# Mutating a nanobody against a Rieske domain protein from Thioflexithrix psekupsensis

Target sequence: MTQLDTDWLPLAELYQIPEQGCLFILVNDDLLLVGREGENVHCFEAKCPHLGYSLELGQVNGDSITCPFHKYRFSLKDGHCRNAICDNLTRYEVKIENQHAFVKFNR

Starting nanobody: QVQLQESGGGLVQAGGSLRLSCAASGGTSNILAMAWFRQAPGKAREFAAGILVYSGGTDYEDSVKGRFTISRDNAKNTMYLQMNSLKPEDTAVYYCAAQEIYYGGGLGDESQYDYWGKGTQVTVSS

This is the structural model for those sequences.
């Protein structure tokens, strides 16, 4: 890779990310949806892919979130739609260094 | 380092109106949710109303629905609570609260708010 890897931005400390449920956080003016499975952190765009509605008002149930408008349910582990034929959540690449999660904006 | 300053409290007759303000300062760009909590004498502090900063979504405690309206002026970083049809049971200290991390599932969990104002007294006389 000839480009500097300067696109890694701070996301959250690992302890801030719940093992059940999720958190919402702003990074570089994008609202992100973050879930955790042990030492693995998963990060998605906080937007339902159907019509682009925000997931902020969505129902969180353990490892899933349900869009409040059309009730599509997405896994917080992989972003896959579980209850309908629907696009998956847009996923961001994450890395963990010294108990801190970082998110990569693809460029 | 976020600081919250409430204003607009006071004494009002039952059936009257008040508008509370909460000005936010000091590193406010990451705030995702704000809310009003209230504490009546001898009672636990309880949620009254909340607002999501970017989507504009709102939530209200059942006893204030239809009487209270929460809003926010993004340019001034100021949240408002319009309180109409006030009742003696609305008498309380009203606290502004803010959180930078929003966990979903609603706005009423007091433990999720990192920043708090000192409160403003609202007294509703019969």
């Amino acid at each position: 890779m000839t480009q500097l890897d300067t696109d890694w931005l701070p996301l959250a400390e690992l302890y801030q990310i719940p093992e059940q449920g999720c958190l919402f956080i702003l990074v570089n003016d994008d609202l992100l949806l973050v879930g955790r499975e042990g030492e693995n952190v998963h990060c998605f765009e906080a937007k339902c892919p159907h019509l682009g509605y925000s997931l902020e008002l969505g129902q969180v149930n353990g490892d899933s979130i349900t869009c409040p408008f059309h009730k599509y349910r997405f896994s917080l582990k992989d972003g896959h739609c579980r209850n309908a034929i629907c696009d998956n959540l847009t996923r961001y690449e994450v890395k963990i260094e010294n108990q801190h999660a970082f998110v990569k904006f693809n460029r | 380092q976020v600081q919250l300053q409430e204003s607009g409290g006071g004494l009002v007759q039952a059936g009257g109106s008040l508008r509370l303000s909460c000005a936010a300062s000091g590193g406010t760009s990451n705030i995702l949710a704000m809310a009003w909590f209230r504490q009546a004498p001898g009672k636990a502090r309880e949620f009254a109303a909340g607002i999501l900063v970017y989507s504009g979504g709102t939530d209200y405690e059942d006893s204030v629905k239809g009487r209270f309206t929460i809003s926010r002026d993004n340019a001034k970083n100021t949240m408002y609570l319009q309180m109409n049809s006030l009742k003696p049971e609305d008498t309380a200290v009203y606290y502004c609260a803010a959180q930078e991390i929003y966990y979903g599932g609603g706005l009423g969990d007091e433990s999720q708010y990192d920043y708090w104002g000192k409160g403003t007294q609202v007294t509703v006389s019969s």

The site on this Rieske domain-containing protein was mostly hydrophobic: strand residues Leu23, Phe24, Ile25, Leu26, Leu31 and Val60, along with helical Gln16 and loop residues Pro18, Cys22, Glu56 and Leu57. The nanobody met it through Leu32 in CDR1, Leu52, Tyr54 and Ser55 in CDR2, and Ile101, Tyr102 and Tyr103 in CDR3 (sequential numbering, not Kabat).

Every structure and binding outcome here came from computation rather than experiment. Mutations always refer to the nanobody, and each variant was compared with the working design, the best up to then.

## p.Tyr54Leu and p.Glu100Tyr

With p.Tyr54Leu and p.Glu100Tyr, predicted affinity rose. Leu54 kept tyrosine's contact with target Leu26 and added Leu31. In CDR3, Glu100 had only grazed target Phe24, whereas Tyr100 hydrogen-bonded to Gln16 and rested against Ile25. Nanobody Ile101 also reached target Ile25, while Leu52 lost Leu57. Extra nonpolar contact plausibly helped, though neither mutation could be credited alone. Both entered the working design.

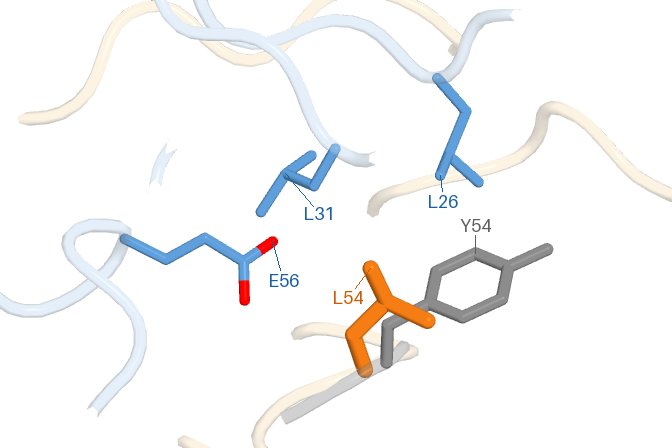
The p.Tyr54Leu mutation, old side chain gray and new one orange, with target Leu26, Leu31 and Glu56 in blue. Dashes in these pictures mark polar contacts in a single prediction; some don't hold up in repeat predictions, and the text doesn't count them.

## p.Leu32Trp

There was reason to expect much weaker binding from p.Leu32Trp. Leu32 had nestled against target Phe24, Ile25, Leu26 and Leu31, and the variant had no reliable bound model. The indole was probably too bulky for that spot, so leucine stayed.

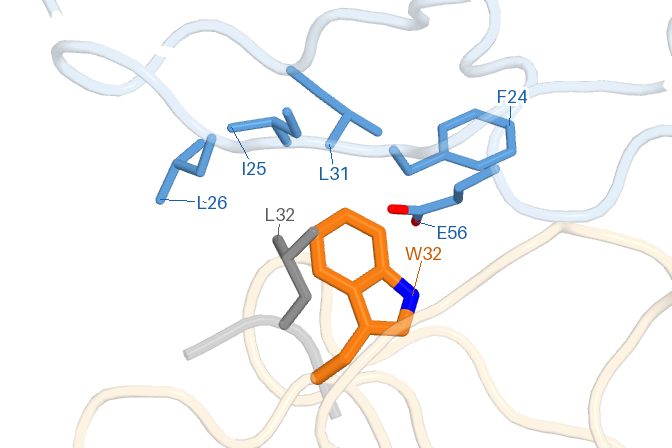
The p.Leu32Trp mutation with target Phe24, Ile25, Leu26, Leu31 and Glu56.

## p.Gly104Pro

What p.Gly104Pro did, basically, was boost predicted binding. Glycine had hardly reached target Phe24, but the proline ring lay against Cys22, Phe24 and Val60. It likely filled a small hydrophobic patch and may have stiffened CDR3. Although Tyr100 lost its hydrogen bond to target Gln16, proline was carried forward.

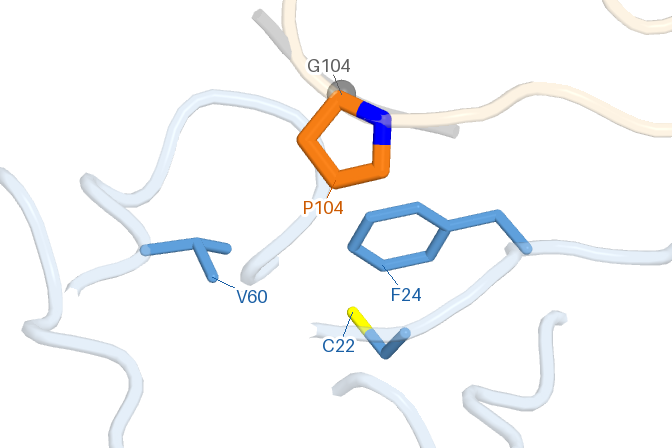
The p.Gly104Pro mutation with target Cys22, Phe24 and Val60.

## p.Ser29Asn and p.Tyr102Met

Once the nanobody took on p.Ser29Asn and p.Tyr102Met, its modelled engagement was badly impaired. CDR1 residue 29 only brushed target Leu26 either way. Met102 retained tyrosine's backbone-to-backbone hydrogen bond with target Phe24 and its packing on Phe24 and Glu56, and Leu52 regained Leu57. These contacts did not explain the drop. Neither mutation was kept.

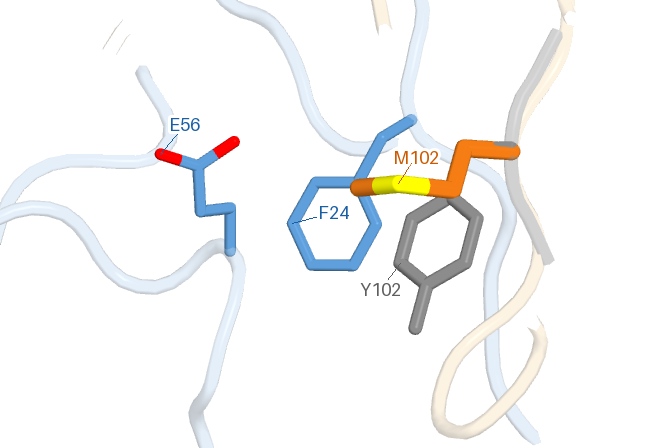
The p.Tyr102Met mutation with target Phe24 and Glu56.

## p.Tyr102Pro

With p.Tyr102Pro, predicted affinity fell sharply, and no convincing complex emerged. Proline lacks an amide hydrogen and restricts the backbone, so it may have disrupted the main-chain pairing with target Phe24, besides removing the aromatic ring. Tyrosine stayed.

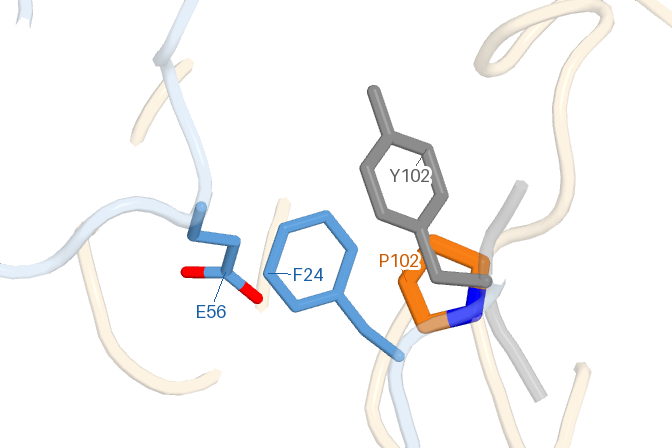
The p.Tyr102Pro variant laid onto the earlier design's pose, with target Phe24 and Glu56.

## p.Tyr102Lys and p.Pro104Leu

Far weaker binding was expected from p.Tyr102Lys with p.Pro104Leu. The variant could not be placed with confidence, and was dropped. Two rings that had contacted target Phe24 became flexible chains, one of them charged, and either could have spoiled the fit.

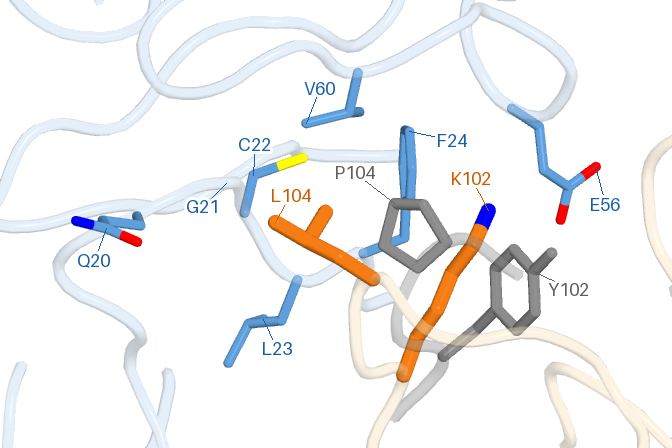
The p.Tyr102Lys and p.Pro104Leu variant laid onto the earlier pose, with target residues including Cys22, Phe24, Glu56 and Val60.

## p.Leu54Phe and p.Tyr102Ile

Together, p.Leu54Phe and p.Tyr102Ile greatly reduced predicted binding. Phe54 touched target Leu26 in place of Leu31. Ile102 held both the backbone bond and the packing with target Phe24 but lost Glu56, while Leu52 regained Leu57. The backbone bond apparently was not enough by itself, and the pair was discarded.

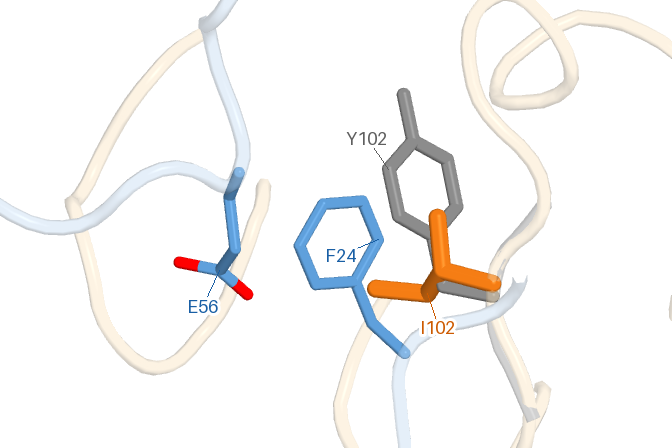
The p.Tyr102Ile mutation with target Phe24 and Glu56.

## p.Leu32Val

With p.Leu32Val, engagement was likely to be preserved. Leucine had been contacting target Phe24, Ile25 and Leu31, and valine contacted Ile25 and Leu26. A smaller aliphatic group seemed acceptable here, but without a clear gain, leucine remained.

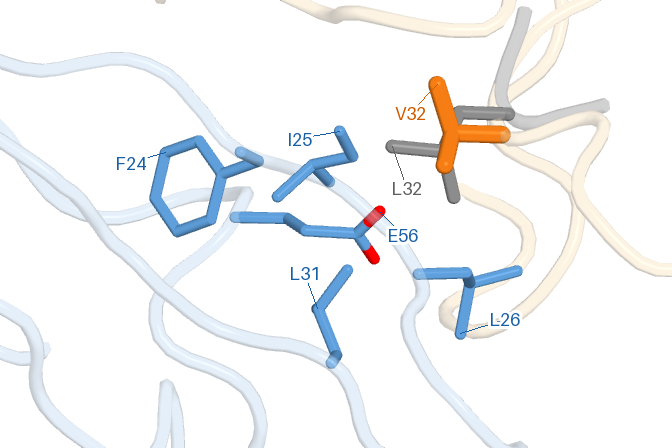
The p.Leu32Val mutation with target Phe24, Ile25, Leu26, Leu31 and Glu56.

## p.Tyr102Thr and p.Pro104Thr

When the nanobody carried p.Tyr102Thr and p.Pro104Thr, predicted affinity plunged. No dependable bound arrangement was found. Small, partly polar threonines were presumably poor substitutes for the rings covering target Cys22, Phe24 and Val60. Both were set aside.

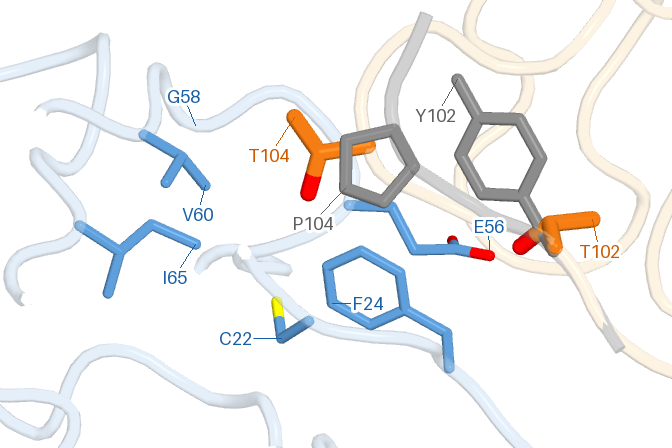
The p.Tyr102Thr and p.Pro104Thr mutations with target residues including Cys22, Phe24, Glu56 and Val60.

## p.Leu54Tyr and p.Tyr100Phe

There was reason to expect that p.Leu54Tyr with p.Tyr100Phe left binding neither stronger nor weaker. The restored Tyr54 added target Leu26 to the Leu31 contact, and Leu52 regained Leu57. Residue 100 only skimmed target Phe24, Ile25 and Leu26, with or without its hydroxyl. Leucine thus did not appear essential at 54, but the working design stood.

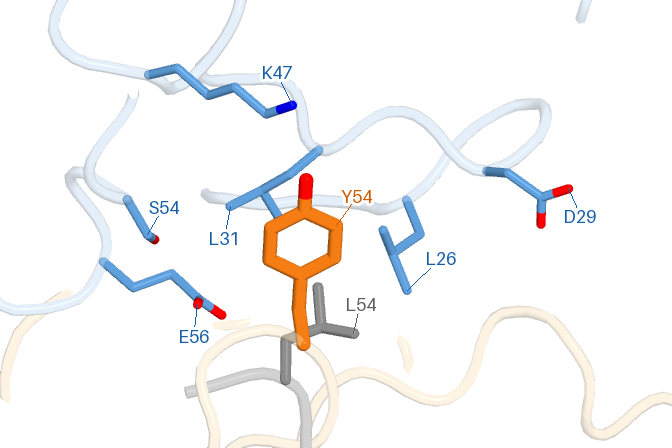
The p.Leu54Tyr mutation with target residues including Leu26, Leu31 and Glu56.

## p.Leu52Val and p.Gln99Gly

What p.Leu52Val and p.Gln99Gly did was improve predicted binding. Residue 52 still leaned on target Glu56, and CDR3 residue 99 had no lasting target contact in either form. The gains lay elsewhere: nanobody Ser55 packed against Glu56, and Tyr100 recovered its Gln16 hydrogen bond and Ile25 contact. Smaller side chains may have let the loops settle, though the individual effects were not separated. Both joined the working design.

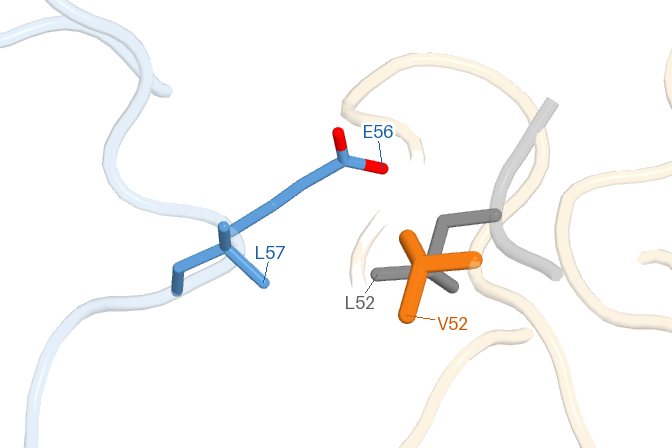
The p.Leu52Val mutation with target Glu56 and Leu57.

## p.Leu54Phe and p.Tyr103Trp

With p.Leu54Phe and p.Tyr103Trp, modelled engagement suffered heavily. Phe54 added target Glu56 to Leu26 and Leu31. Trp103 kept tyrosine's hydrogen bond to the target Gln16 backbone and its Leu23 contact, but lost Pro18. That loss may have mattered, although Phe54 had also appeared in an earlier poorly ranked pair. Neither was adopted.

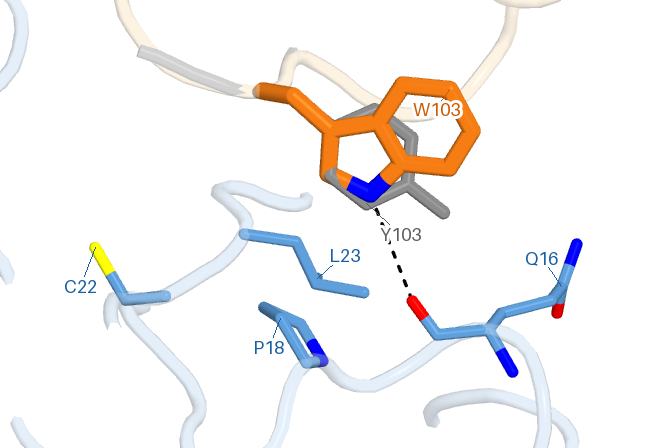
The p.Tyr103Trp mutation with target Gln16, Pro18, Cys22 and Leu23.

## p.Leu32Glu and p.Ser55Asn

Carrying p.Leu32Glu and p.Ser55Asn, the nanobody fell steeply in predicted affinity and had no trustworthy docking. Burying a carboxylate among the target's hydrophobic strand residues would be costly. Asparagine might also have disturbed Ser55's backbone and side-chain hydrogen bonds to target Glu56. Both were rejected.

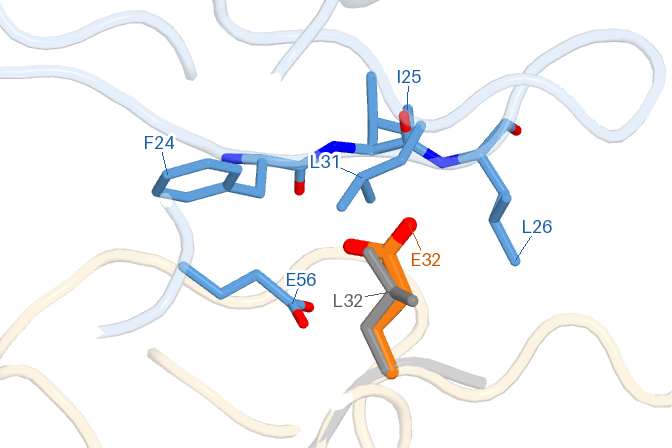
The p.Leu32Glu mutation laid onto the earlier pose, with target Phe24, Ile25, Leu26, Leu31 and Glu56.

## p.Tyr100Asn

Binding was expected to stay about the same with p.Tyr100Asn. Asparagine gave up the hydrogen bond to target Gln16 and only grazed Phe24 and Ile25, suggesting that tyrosine's contacts contributed little. Tyr100 nevertheless remained, as nothing was gained.

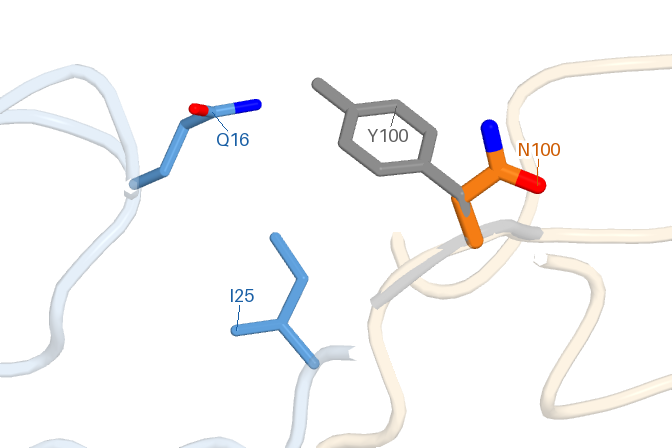
The p.Tyr100Asn mutation with target Gln16 and Ile25.

## p.Pro104Arg

What p.Pro104Arg did was cut predicted binding drastically, leaving no credible complex. A long, charged side chain probably could not replace the compact ring against target Cys22, Phe24 and Val60. Proline stayed.

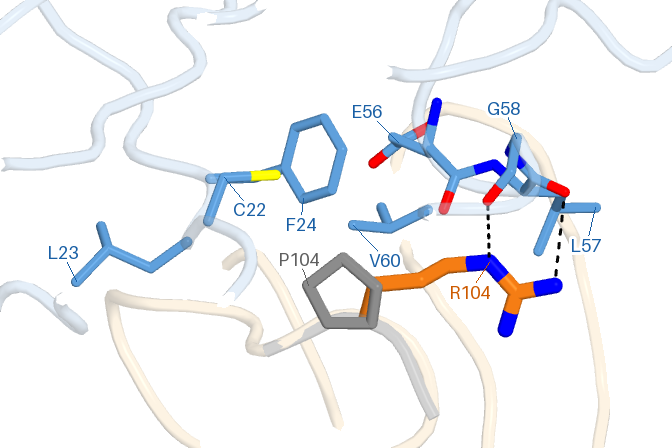
The p.Pro104Arg mutation with target residues including Cys22, Phe24 and Val60.

## p.Tyr100Phe and p.Tyr102Ser

With p.Tyr100Phe and p.Tyr102Ser, engagement was likely to be severely impaired. The bound position became uncertain, and the variant was dropped. Since residue 100 had tolerated substitution, the likelier cause was losing the Tyr102 ring against target Phe24.

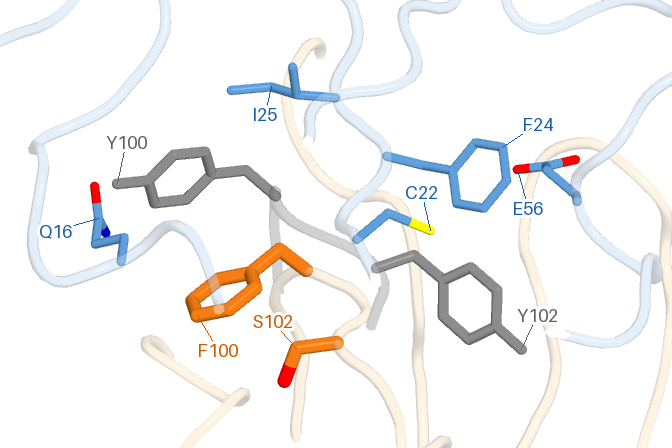
The p.Tyr100Phe and p.Tyr102Ser variant laid onto the earlier pose, with target residues including Gln16, Phe24 and Ile25.

## p.Tyr102Trp and p.Pro104Val

When the nanobody carried p.Tyr102Trp and p.Pro104Val, predicted affinity dropped a long way, without a well-defined complex. Both replacements were hydrophobic, so shape or backbone geometry around target Phe24 probably mattered too. Neither was retained.

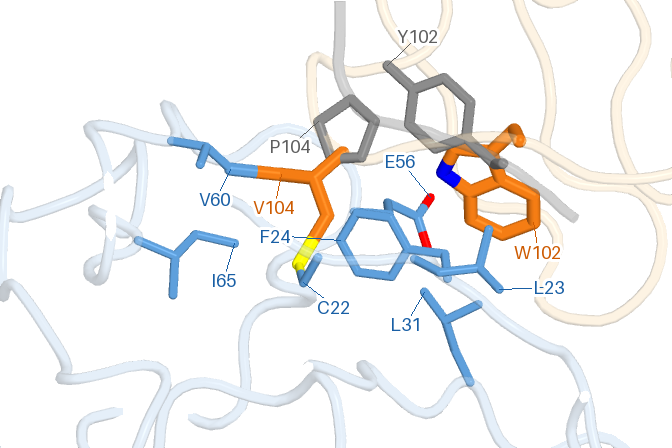
The p.Tyr102Trp and p.Pro104Val mutations with target residues including Cys22, Phe24 and Val60.

## p.Ser55His and p.Tyr102Asn

There was reason to expect far weaker binding from p.Ser55His with p.Tyr102Asn. His55 still touched target Glu56, but traded serine's hydrogen bonds there for one to target Ser54 and lost Leu57. Asn102 kept only the backbone bond to target Phe24. Nanobody Leu32 also lost target Leu26, and Ile101 lost Ile25, suggesting a looser interface. The working design was unchanged.

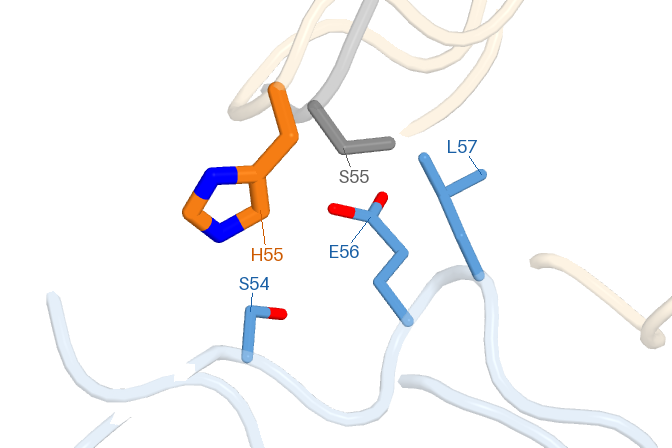
The p.Ser55His mutation with target Ser54, Glu56 and Leu57.

## The resulting design and the target's preferences

The best design combined p.Leu52Val, p.Tyr54Leu, p.Gln99Gly, p.Glu100Tyr and p.Gly104Pro. It was predicted to bind far better than the starting nanobody, with a confidently modelled interface.

Final nanobody: QVQLQESGGGLVQAGGSLRLSCAASGGTSNILAMAWFRQAPGKAREFAAGIVVLSGGTDYEDSVKGRFTISRDNAKNTMYLQMNSLKPEDTAVYYCAAGYIYYPGGLGDESQYDYWGKGTQVTVSS

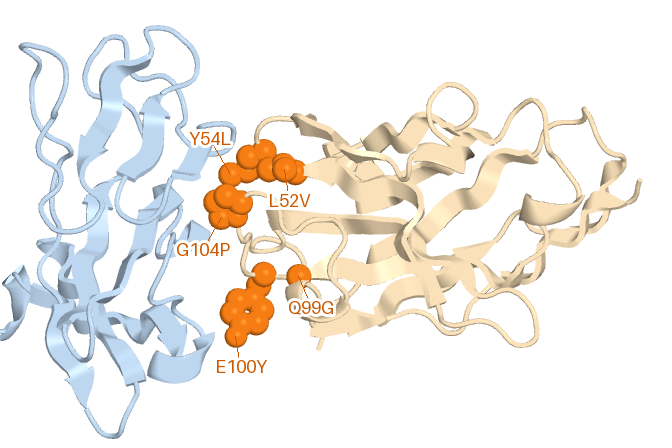
The final complex, target pale blue and nanobody pale orange, with side chains that differ from the start as orange spheres.

The predictions favored a CDR3 fitted around target Phe24, with Tyr102 supplying a backbone hydrogen bond and ring packing, and Pro104 covering Cys22, Phe24 and Val60. Every variant replacing Tyr102 fared much worse, though only proline was tried alone. Ile101 and Tyr103 extended the interface over target Leu23 and Gln16.

Elsewhere, the models favored leucine or valine at nanobody position 32, leucine or tyrosine at 54, and serine at 55 to hydrogen-bond with target Glu56. The smaller Val52 and Gly99 helped as a pair, and position 100 was forgiving. The predictions argued against bulk at 32, proline at 102 and arginine at 104, and less conclusively against charge at 32, phenylalanine at 54 and tryptophan at 103.